# Interface edits to a minibinder against a bacterial thioredoxin-like protein

The starting design was a helical minibinder of 94 residues, set against a bacterial thioredoxin-like fold domain-containing protein. All structures and effects on binding described here were computed rather than measured.

Target sequence: MKIEVLGSGCPRCHTLEKNARQAVQLLGLNAEVEHVTNLQHSIKRMQEVRAMSTPALVVDGKLVLQGKVPSATELVQLLASEVATQQG

Starting binder sequence: SSPRIEALVEVIEEFVKEYAEETLRVLEAFLRLIEKGMSPEEIREELEKIKDEEESNAIKILISFLMDMVEEDPEELREVVKKLIEKVKKYLNS

Co-folded model of the target and the binder:
Amino acid sequence: MKIEVLGSGCPRCHTLEKNARQAVQLLGLNAEVEHVTNLQHSIKRMQEVRAMSTPALVVDGKLVLQGKVPSATELVQLLASEVATQQG
Amino acid sequence: SSPRIEALVEVIEEFVKEYAEETLRVLEAFLRLIEKGMSPEEIREELEKIKDEEESNAIKILISFLMDMVEEDPEELREVVKKLIEKVKKYLNS
């Protein structure tokens, strides 16, 4: 599972990365979390997944949220739902 | 100057290639909000309204990046945005 954090590199983007890493740990997921910090690459990725707001969270190429910074607890629920959907 | 503000210059140069008029319009609106002395929260709210009216996904992304800049030093932002506006105007006239 690959998780991408996209955005401008602002404090909100770093908080989303932190909360996503915490949620991955709490779920025991085997997931790689990458914060895309190069602005040109981040814009390209956002266009590819059709994100329109920063920060954005992308799970295995799917845009799962944008323009929000959910808590680690909220991300646990979101990521658990994404895992259940992908498995069936 | 902030590394994030300097990176914005590079991003604007990419947007100008396809979205020069839209980029200029958005930058001028942003400058007006800064010059009014609006708070970061007020500027963000106004930019959100402008973003909702835009049709281009690329321009919505640009506006979202500007919304992330509102907490930077307002004098530095004003100077950089003024320079960017002049650069875009030169591009449009070339």

The binder rested mainly on its first and fourth helices. On helix 1, R4 lay against target G9 and C10, while A7, V11 and F15 covered the hydrophobic patch of target L39 and I43. On helix 4, I61 and F65 adjoined the same patch, N57, K60 and S64 followed the target loop from A51 to T54, and D68 hydrogen-bonded to target S8 and T54. From helix 3, K51 reached target S53. Each trial edited the best design so far, termed the parent.

1. V11M/F65Q altered V11, which touched target L39 and I43, and F65, which lay among target G7, S8, L39, I43 and T54. Due to these edits, the predicted interaction was severely undermined, and the parent was kept. The variant could not be placed reliably. A polar amide probably substituted poorly for a ring on this largely nonpolar surface, although the longer methionine may also have interfered.

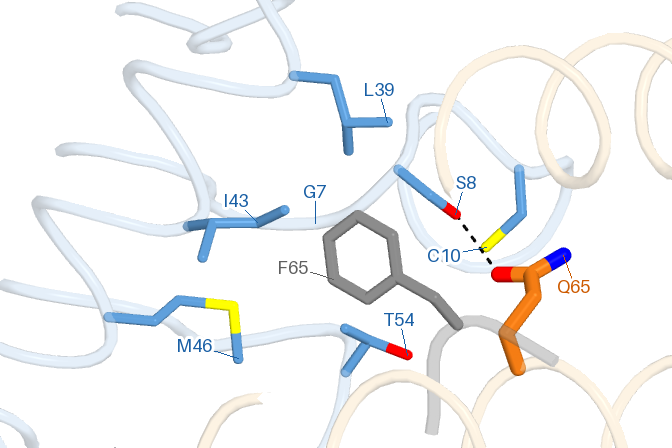
Binder edit F65Q, with the old side chain in gray, the new in orange, and target residues including L39, I43 and T54 in blue. Here and below, any dashes link polar atoms that lie close in one sampled model; the text goes by what most predictions agree on, which may be fewer bonds.

2. V11I/N57Q enlarged the valine beside target L39 and I43 and lengthened the asparagine bonded to the backbone of target A51. Introducing the pair was predicted to leave binding intact, and the parent stood. I11 kept the same partners, while Q57 added hydrogen bonds to the backbone of target M46 and Q47. Binder I61 lost target Q47, which may have offset any gain.

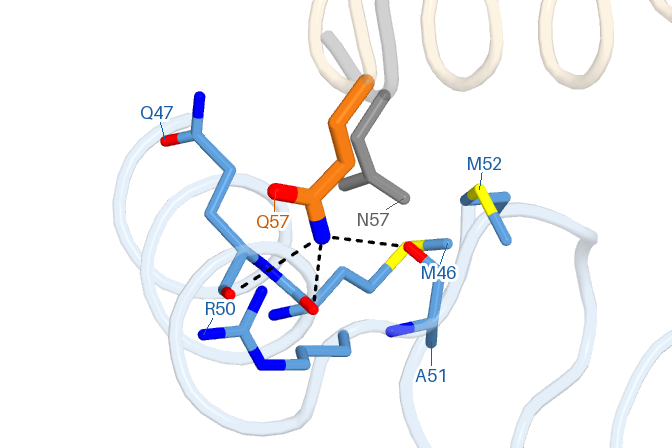
Binder edit N57Q beside target M46, Q47, A51 and M52.

3. R4F/I61Y placed aromatic rings where R4 met target G9 and C10 and where I61 met target I43, M46 and Q47. For this binder, the edits greatly hindered predicted binding and were discarded. No dependable binding arrangement emerged. Tyrosine may have been too bulky against the target helix, but its effect could not be separated from the loss of arginine.

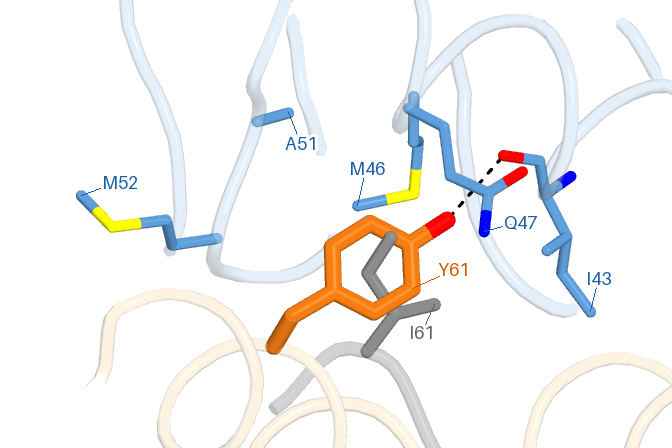
Binder edit I61Y beside target I43, M46 and Q47.

4. A7Q/F65Y replaced the alanine touching target L39 and added a hydroxyl to the ring between target G7, L39 and T54. In the model, the variant looked like a better binder than the parent, and it became the new parent. Q7 hydrogen-bonded to the backbone of target L39, and Y65 to target S42 and the G7 backbone. Binder E10 and V11 also engaged target Q40. Better anchoring of either helix could have accounted for the gain.

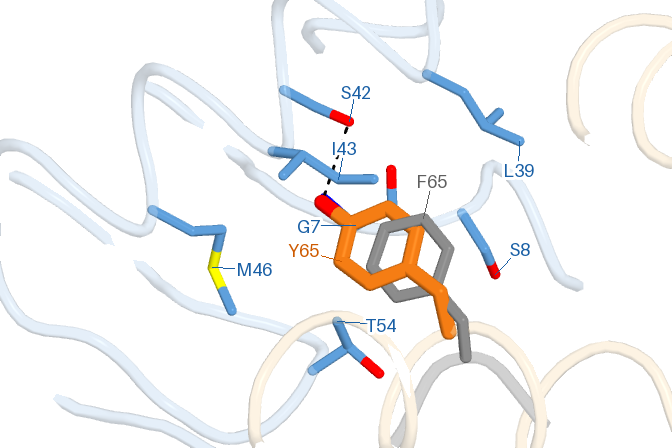
Binder edit F65Y among target G7, L39, S42, I43 and T54.

5. E10Q/N57L neutralized the glutamate against target Q40 and replaced the asparagine that now rested on target M52. The prediction was a likely better binder than the parent, and both edits were carried forward. Q10 only grazed target Q40, whereas L57 lay against target R50 and M52. Leucine plausibly suited the methionine and the aliphatic stem of the arginine, though neither edit was tested alone.

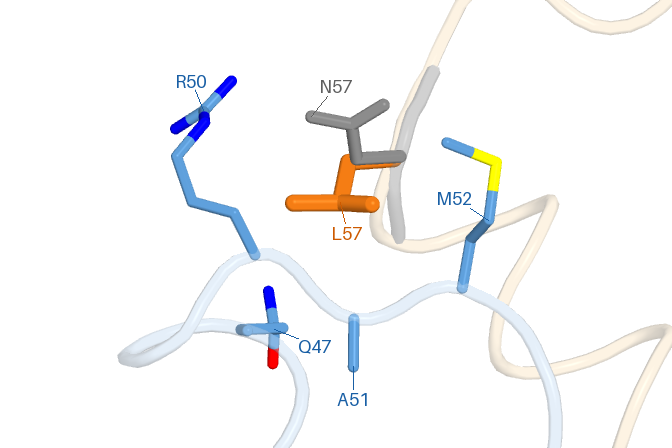
Binder edit N57L beside target Q47, R50 and M52.

6. E14R/L57F reversed a helix 1 charge at the fringe of target Q40 and enlarged the leucine on target R50 and M52. Compared with the parent, the variant was predicted to bind much more weakly and was dropped. R14 reached target I43 and Q47, and F57 added target A51, but binder Q7 lost its hydrogen bond and V11 left target Q40. The new contacts may have come at the cost of displacing helix 1.

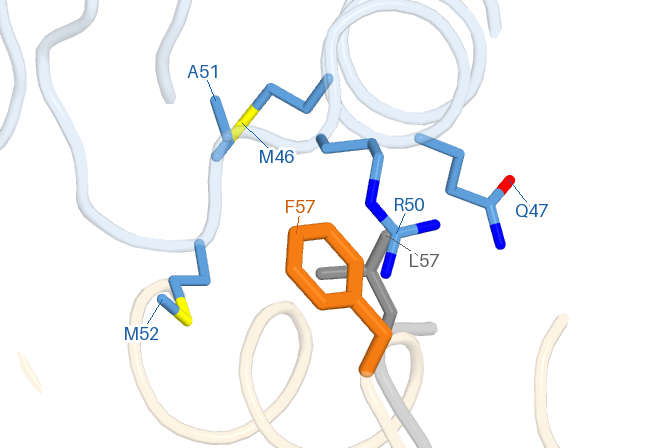
Binder edit L57F beside target R50, A51 and M52.

7. R4W/K51Y exchanged two basic residues, R4 bonded to the backbone of target S8, and K51 bonded to target S53 and the M52 backbone. Due to these edits, the modelled interaction was badly weakened, and the parent remained. The complex was too uncertain to interpret. Rigid rings perhaps could not reproduce the hydrogen bonds that flexible side chains made to these loops.

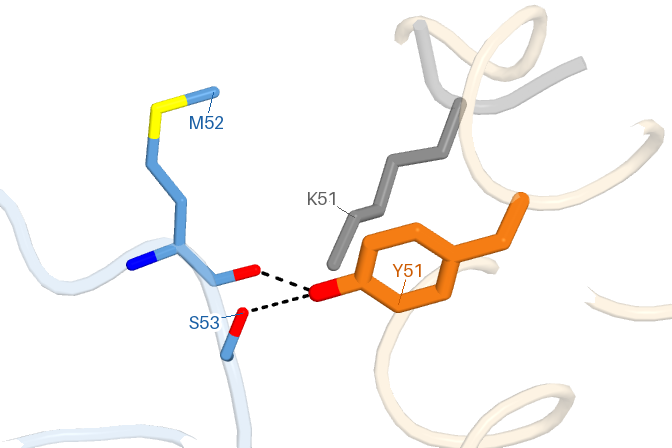
Binder edit K51Y beside target M52 and S53.

8. Q7A/L57N restored the starting residues where Q7 bonded to target L39 and L57 touched target R50 and M52. Introducing these reversions lowered predicted binding sharply, so Q7 and L57 stayed. A7 still touched target L39 but lacked the hydrogen bond, and N57 retained only target M52. This suggested that Q7, L57 or both had contributed to the earlier gains.

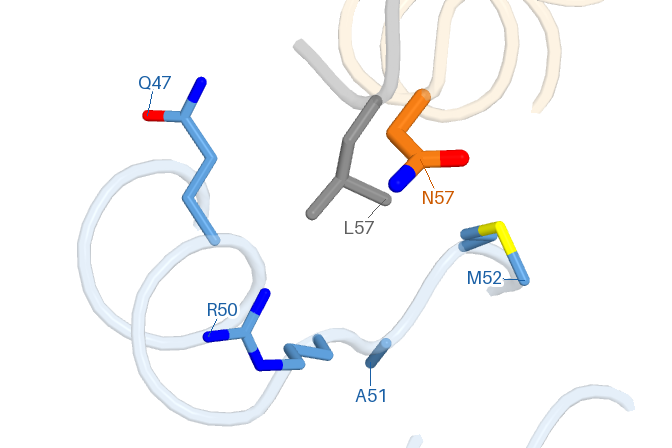
Binder edit L57N beside target Q47, R50 and M52.

9. L57W/I61L changed neighbours on helix 4, with L57 facing target R50 and M52, and I61 facing target I43, M46 and Q47. For this binder, the pair strongly hindered computed binding and was not retained. W57 added target Q47, while L61 traded target I43 and Q47 for M52. Binder Q7 and Y65 lost their hydrogen bonds to the target backbone, suggesting that altered bulk or branching had shifted the wider interface.

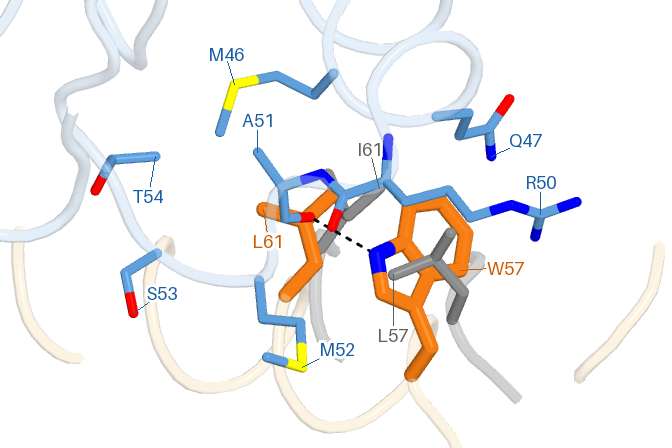
Binder edits L57W/I61L beside target M46, Q47, R50 and M52.

10. F15L/Y65F trimmed the helix 1 residue on target I43 and removed the hydroxyl bonded to target G7 and S42. The variant looked like a better binder in the prediction and replaced the parent. L15 kept target I43, F65 kept most of the ring's packing, and binder S64 moved its hydrogen bonding from target T54 to the M52 backbone. The hydroxyl thus appeared dispensable, perhaps because its bonds scarcely repaid the cost of shedding water, although L15 might have supplied the gain.

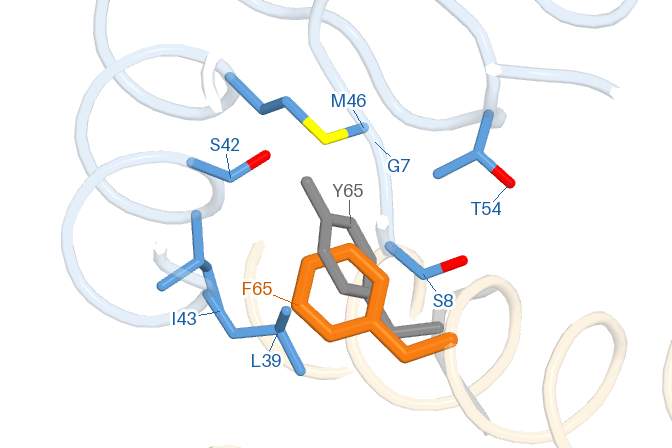
Binder edit Y65F among target G7, L39, S42, I43 and M46.

11. E53G/M69L altered a helix 3 glutamate with no lasting target contact and a helix 4 methionine that skimmed target S8 and L39. The computed result was a binder likely on par with the parent, which was kept. G53 remained out of contact and L69 only brushed target L39. Both positions were probably too peripheral for these edits to matter.

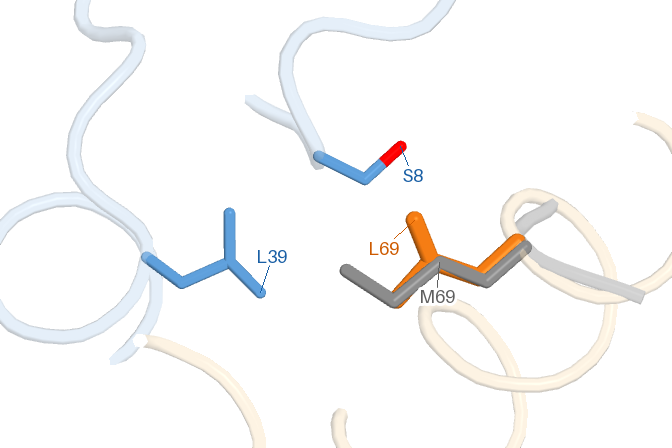
Binder edit M69L near target S8 and L39.

12. Q7H/K60W replaced the glutamine bonded to target L39 and the lysine lying on target M52. Against the parent, the variant was expected to bind far more weakly and was set aside. H7 touched target N38 and L39 without the hydrogen bond, W60 found no new partner, and binder L15 lost target I43. A loosened helix 1 or the bulk of tryptophan could have been responsible.

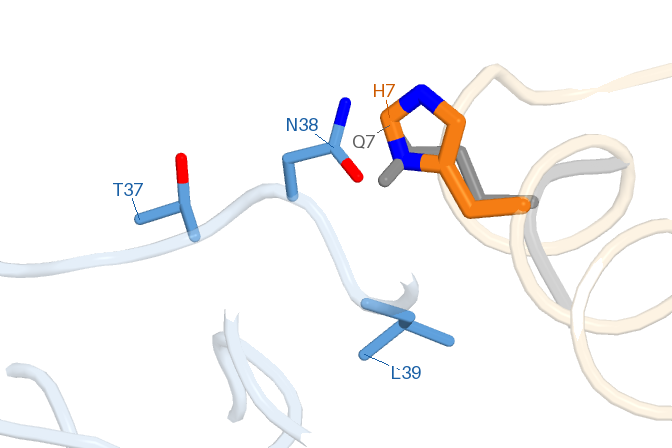
Binder edit Q7H beside target T37, N38 and L39.

13. R4Y/I61F changed R4, at target S8 and G9, and I61, against target I43, M46 and Q47. Due to this pair, the predicted interaction was greatly undermined, leaving the parent in place. As in trial 3, no trustworthy placement was found. At least one position seemed intolerant of aromatic rings, but both trials changed the two together.

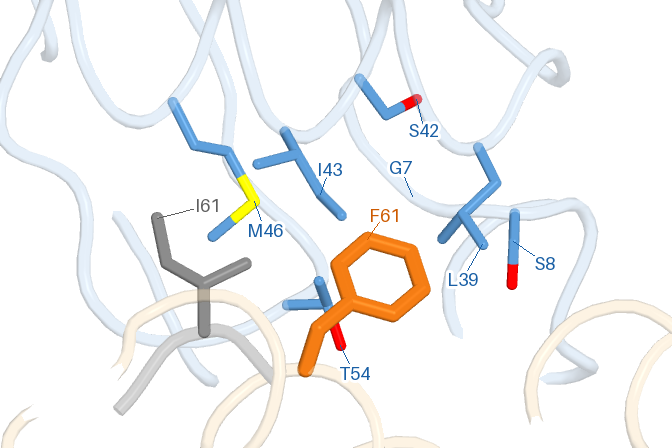
Binder edit I61F with target L39, I43, M46 and T54.

14. Q7Y/V11W enlarged Q7, bonded to target L39, and V11, nestled among target L39, Q40 and I43. Introducing these rings lowered predicted binding, and neither was kept. Y7 touched target L39 without a hydrogen bond, and W11 touched only target I43, which binder L15 and I61 both lost. Tryptophan may have crowded out its neighbours, and a new salt bridge from binder D68 to target R12 apparently did not compensate.

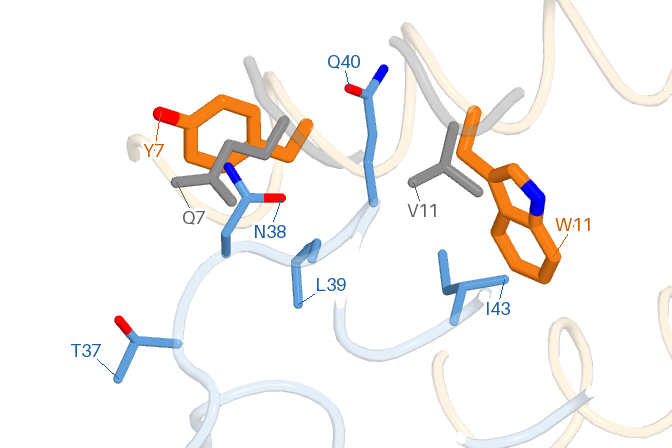
Binder edits Q7Y/V11W beside target L39, Q40 and I43.

15. Q7M/F65S removed the amide bonded to target L39 and the ring spanning target G7, S8, L39, I43, M46 and T54. For this binder, the edits severely hindered modelled binding and were rejected. The binder's position could not be established. Together with trial 1, this suggested that position 65 needed a large hydrophobic group, although a second edit was present each time.

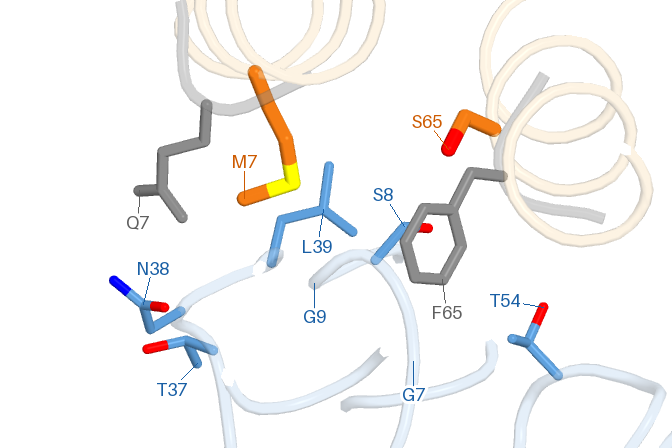
Binder edits Q7M/F65S with target G7, S8, L39 and T54.

16. Q10E/I50V restored the charge beside target Q40 and shortened a helix 3 residue with no stable target contact. In the model, the variant looked like neither a better nor a worse binder, and the parent was retained. E10 made only glancing contact with target Q40, and V50 stayed clear. This tolerance pointed indirectly to L57 as the more useful change in trial 5.

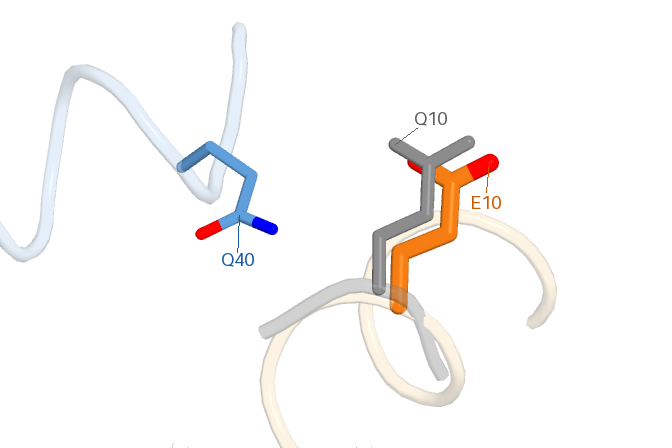
Binder edit Q10E beside target Q40.

17. R4T/S64L replaced residues that hydrogen-bonded to the target backbone, R4 at S8 and S64 at M52. The prediction was a likely much poorer binder than the parent, which stayed. T4 touched target L39 and L64 spread across target M52, S53 and T54, but both hydrogen bonds disappeared, as did that from binder K51 to target M52. Added nonpolar contact seemed a poor substitute for pairing with these loops.

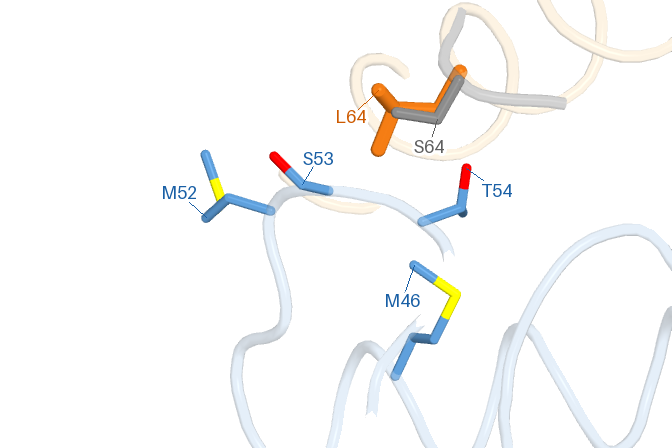
Binder edit S64L beside target M52, S53 and T54.

18. A58V/D68M changed a helix 4 alanine at the margin of target I43 and Q47 and the aspartate bonded to target S8 and T54. Relative to the parent, the variant was predicted to bind much more weakly and was not adopted. V58 met target Q47, while M68 stayed against target S8, C10 and T54 without hydrogen bonds. Binder Q10 and L15 also lost their contacts. Unpaired target hydroxyls or crowding by valine could have explained the decline.

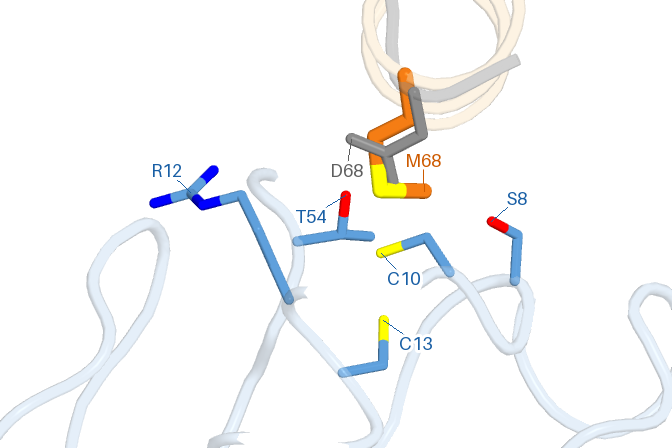
Binder edit D68M beside target S8, C10 and T54.

The best design overall came from trial 10 and carried A7Q/E10Q/F15L/N57L, position 65 having returned to phenylalanine. It was predicted to bind far better than the starting design, with a confidently modelled interface.

Final binder sequence: SSPRIEQLVQVIEELVKEYAEETLRVLEAFLRLIEKGMSPEEIREELEKIKDEEESLAIKILISFLMDMVEEDPEELREVVKKLIEKVKKYLNS

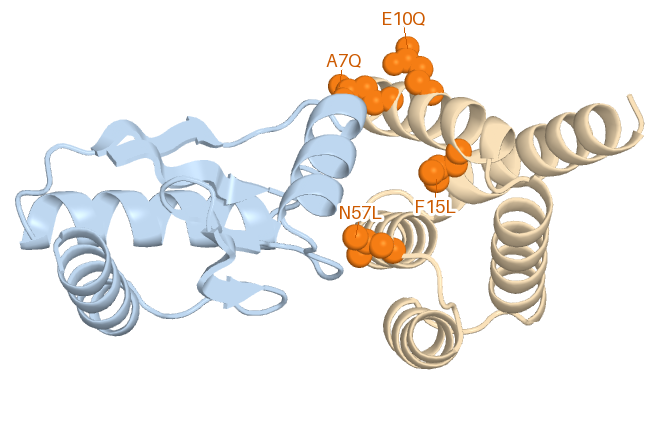
The final complex, with the target in pale blue, the binder in pale orange, and side chains that differ from the start as orange spheres.

Although paired edits left individual contributions uncertain, the predictions favored a closely fitted hydrophobic centre over target L39, I43 and M46. The binder supplied it with an aromatic ring at 65, isoleucine at 61, valine or isoleucine at 11 and leucine at 15, while leucine at 57 extended it to target R50 and M52. Around this centre they favored polar side chains able to bond to the target's backbone and hydroxyls: arginine at 4, glutamine at 7, lysine at 51, serine at 64 and aspartate at 68. Binder positions 10, 50, 53 and 69 tolerated the edits tried. The predictions disfavored variants that replaced the ring at 65 with a smaller polar residue, made 64 or 68 hydrophobic, or placed aromatic rings at 4, 7, 11, 51, 57, 60 or 61. Extra contacts from such bulky residues brought no predicted benefit when established packing and hydrogen bonds were lost in exchange.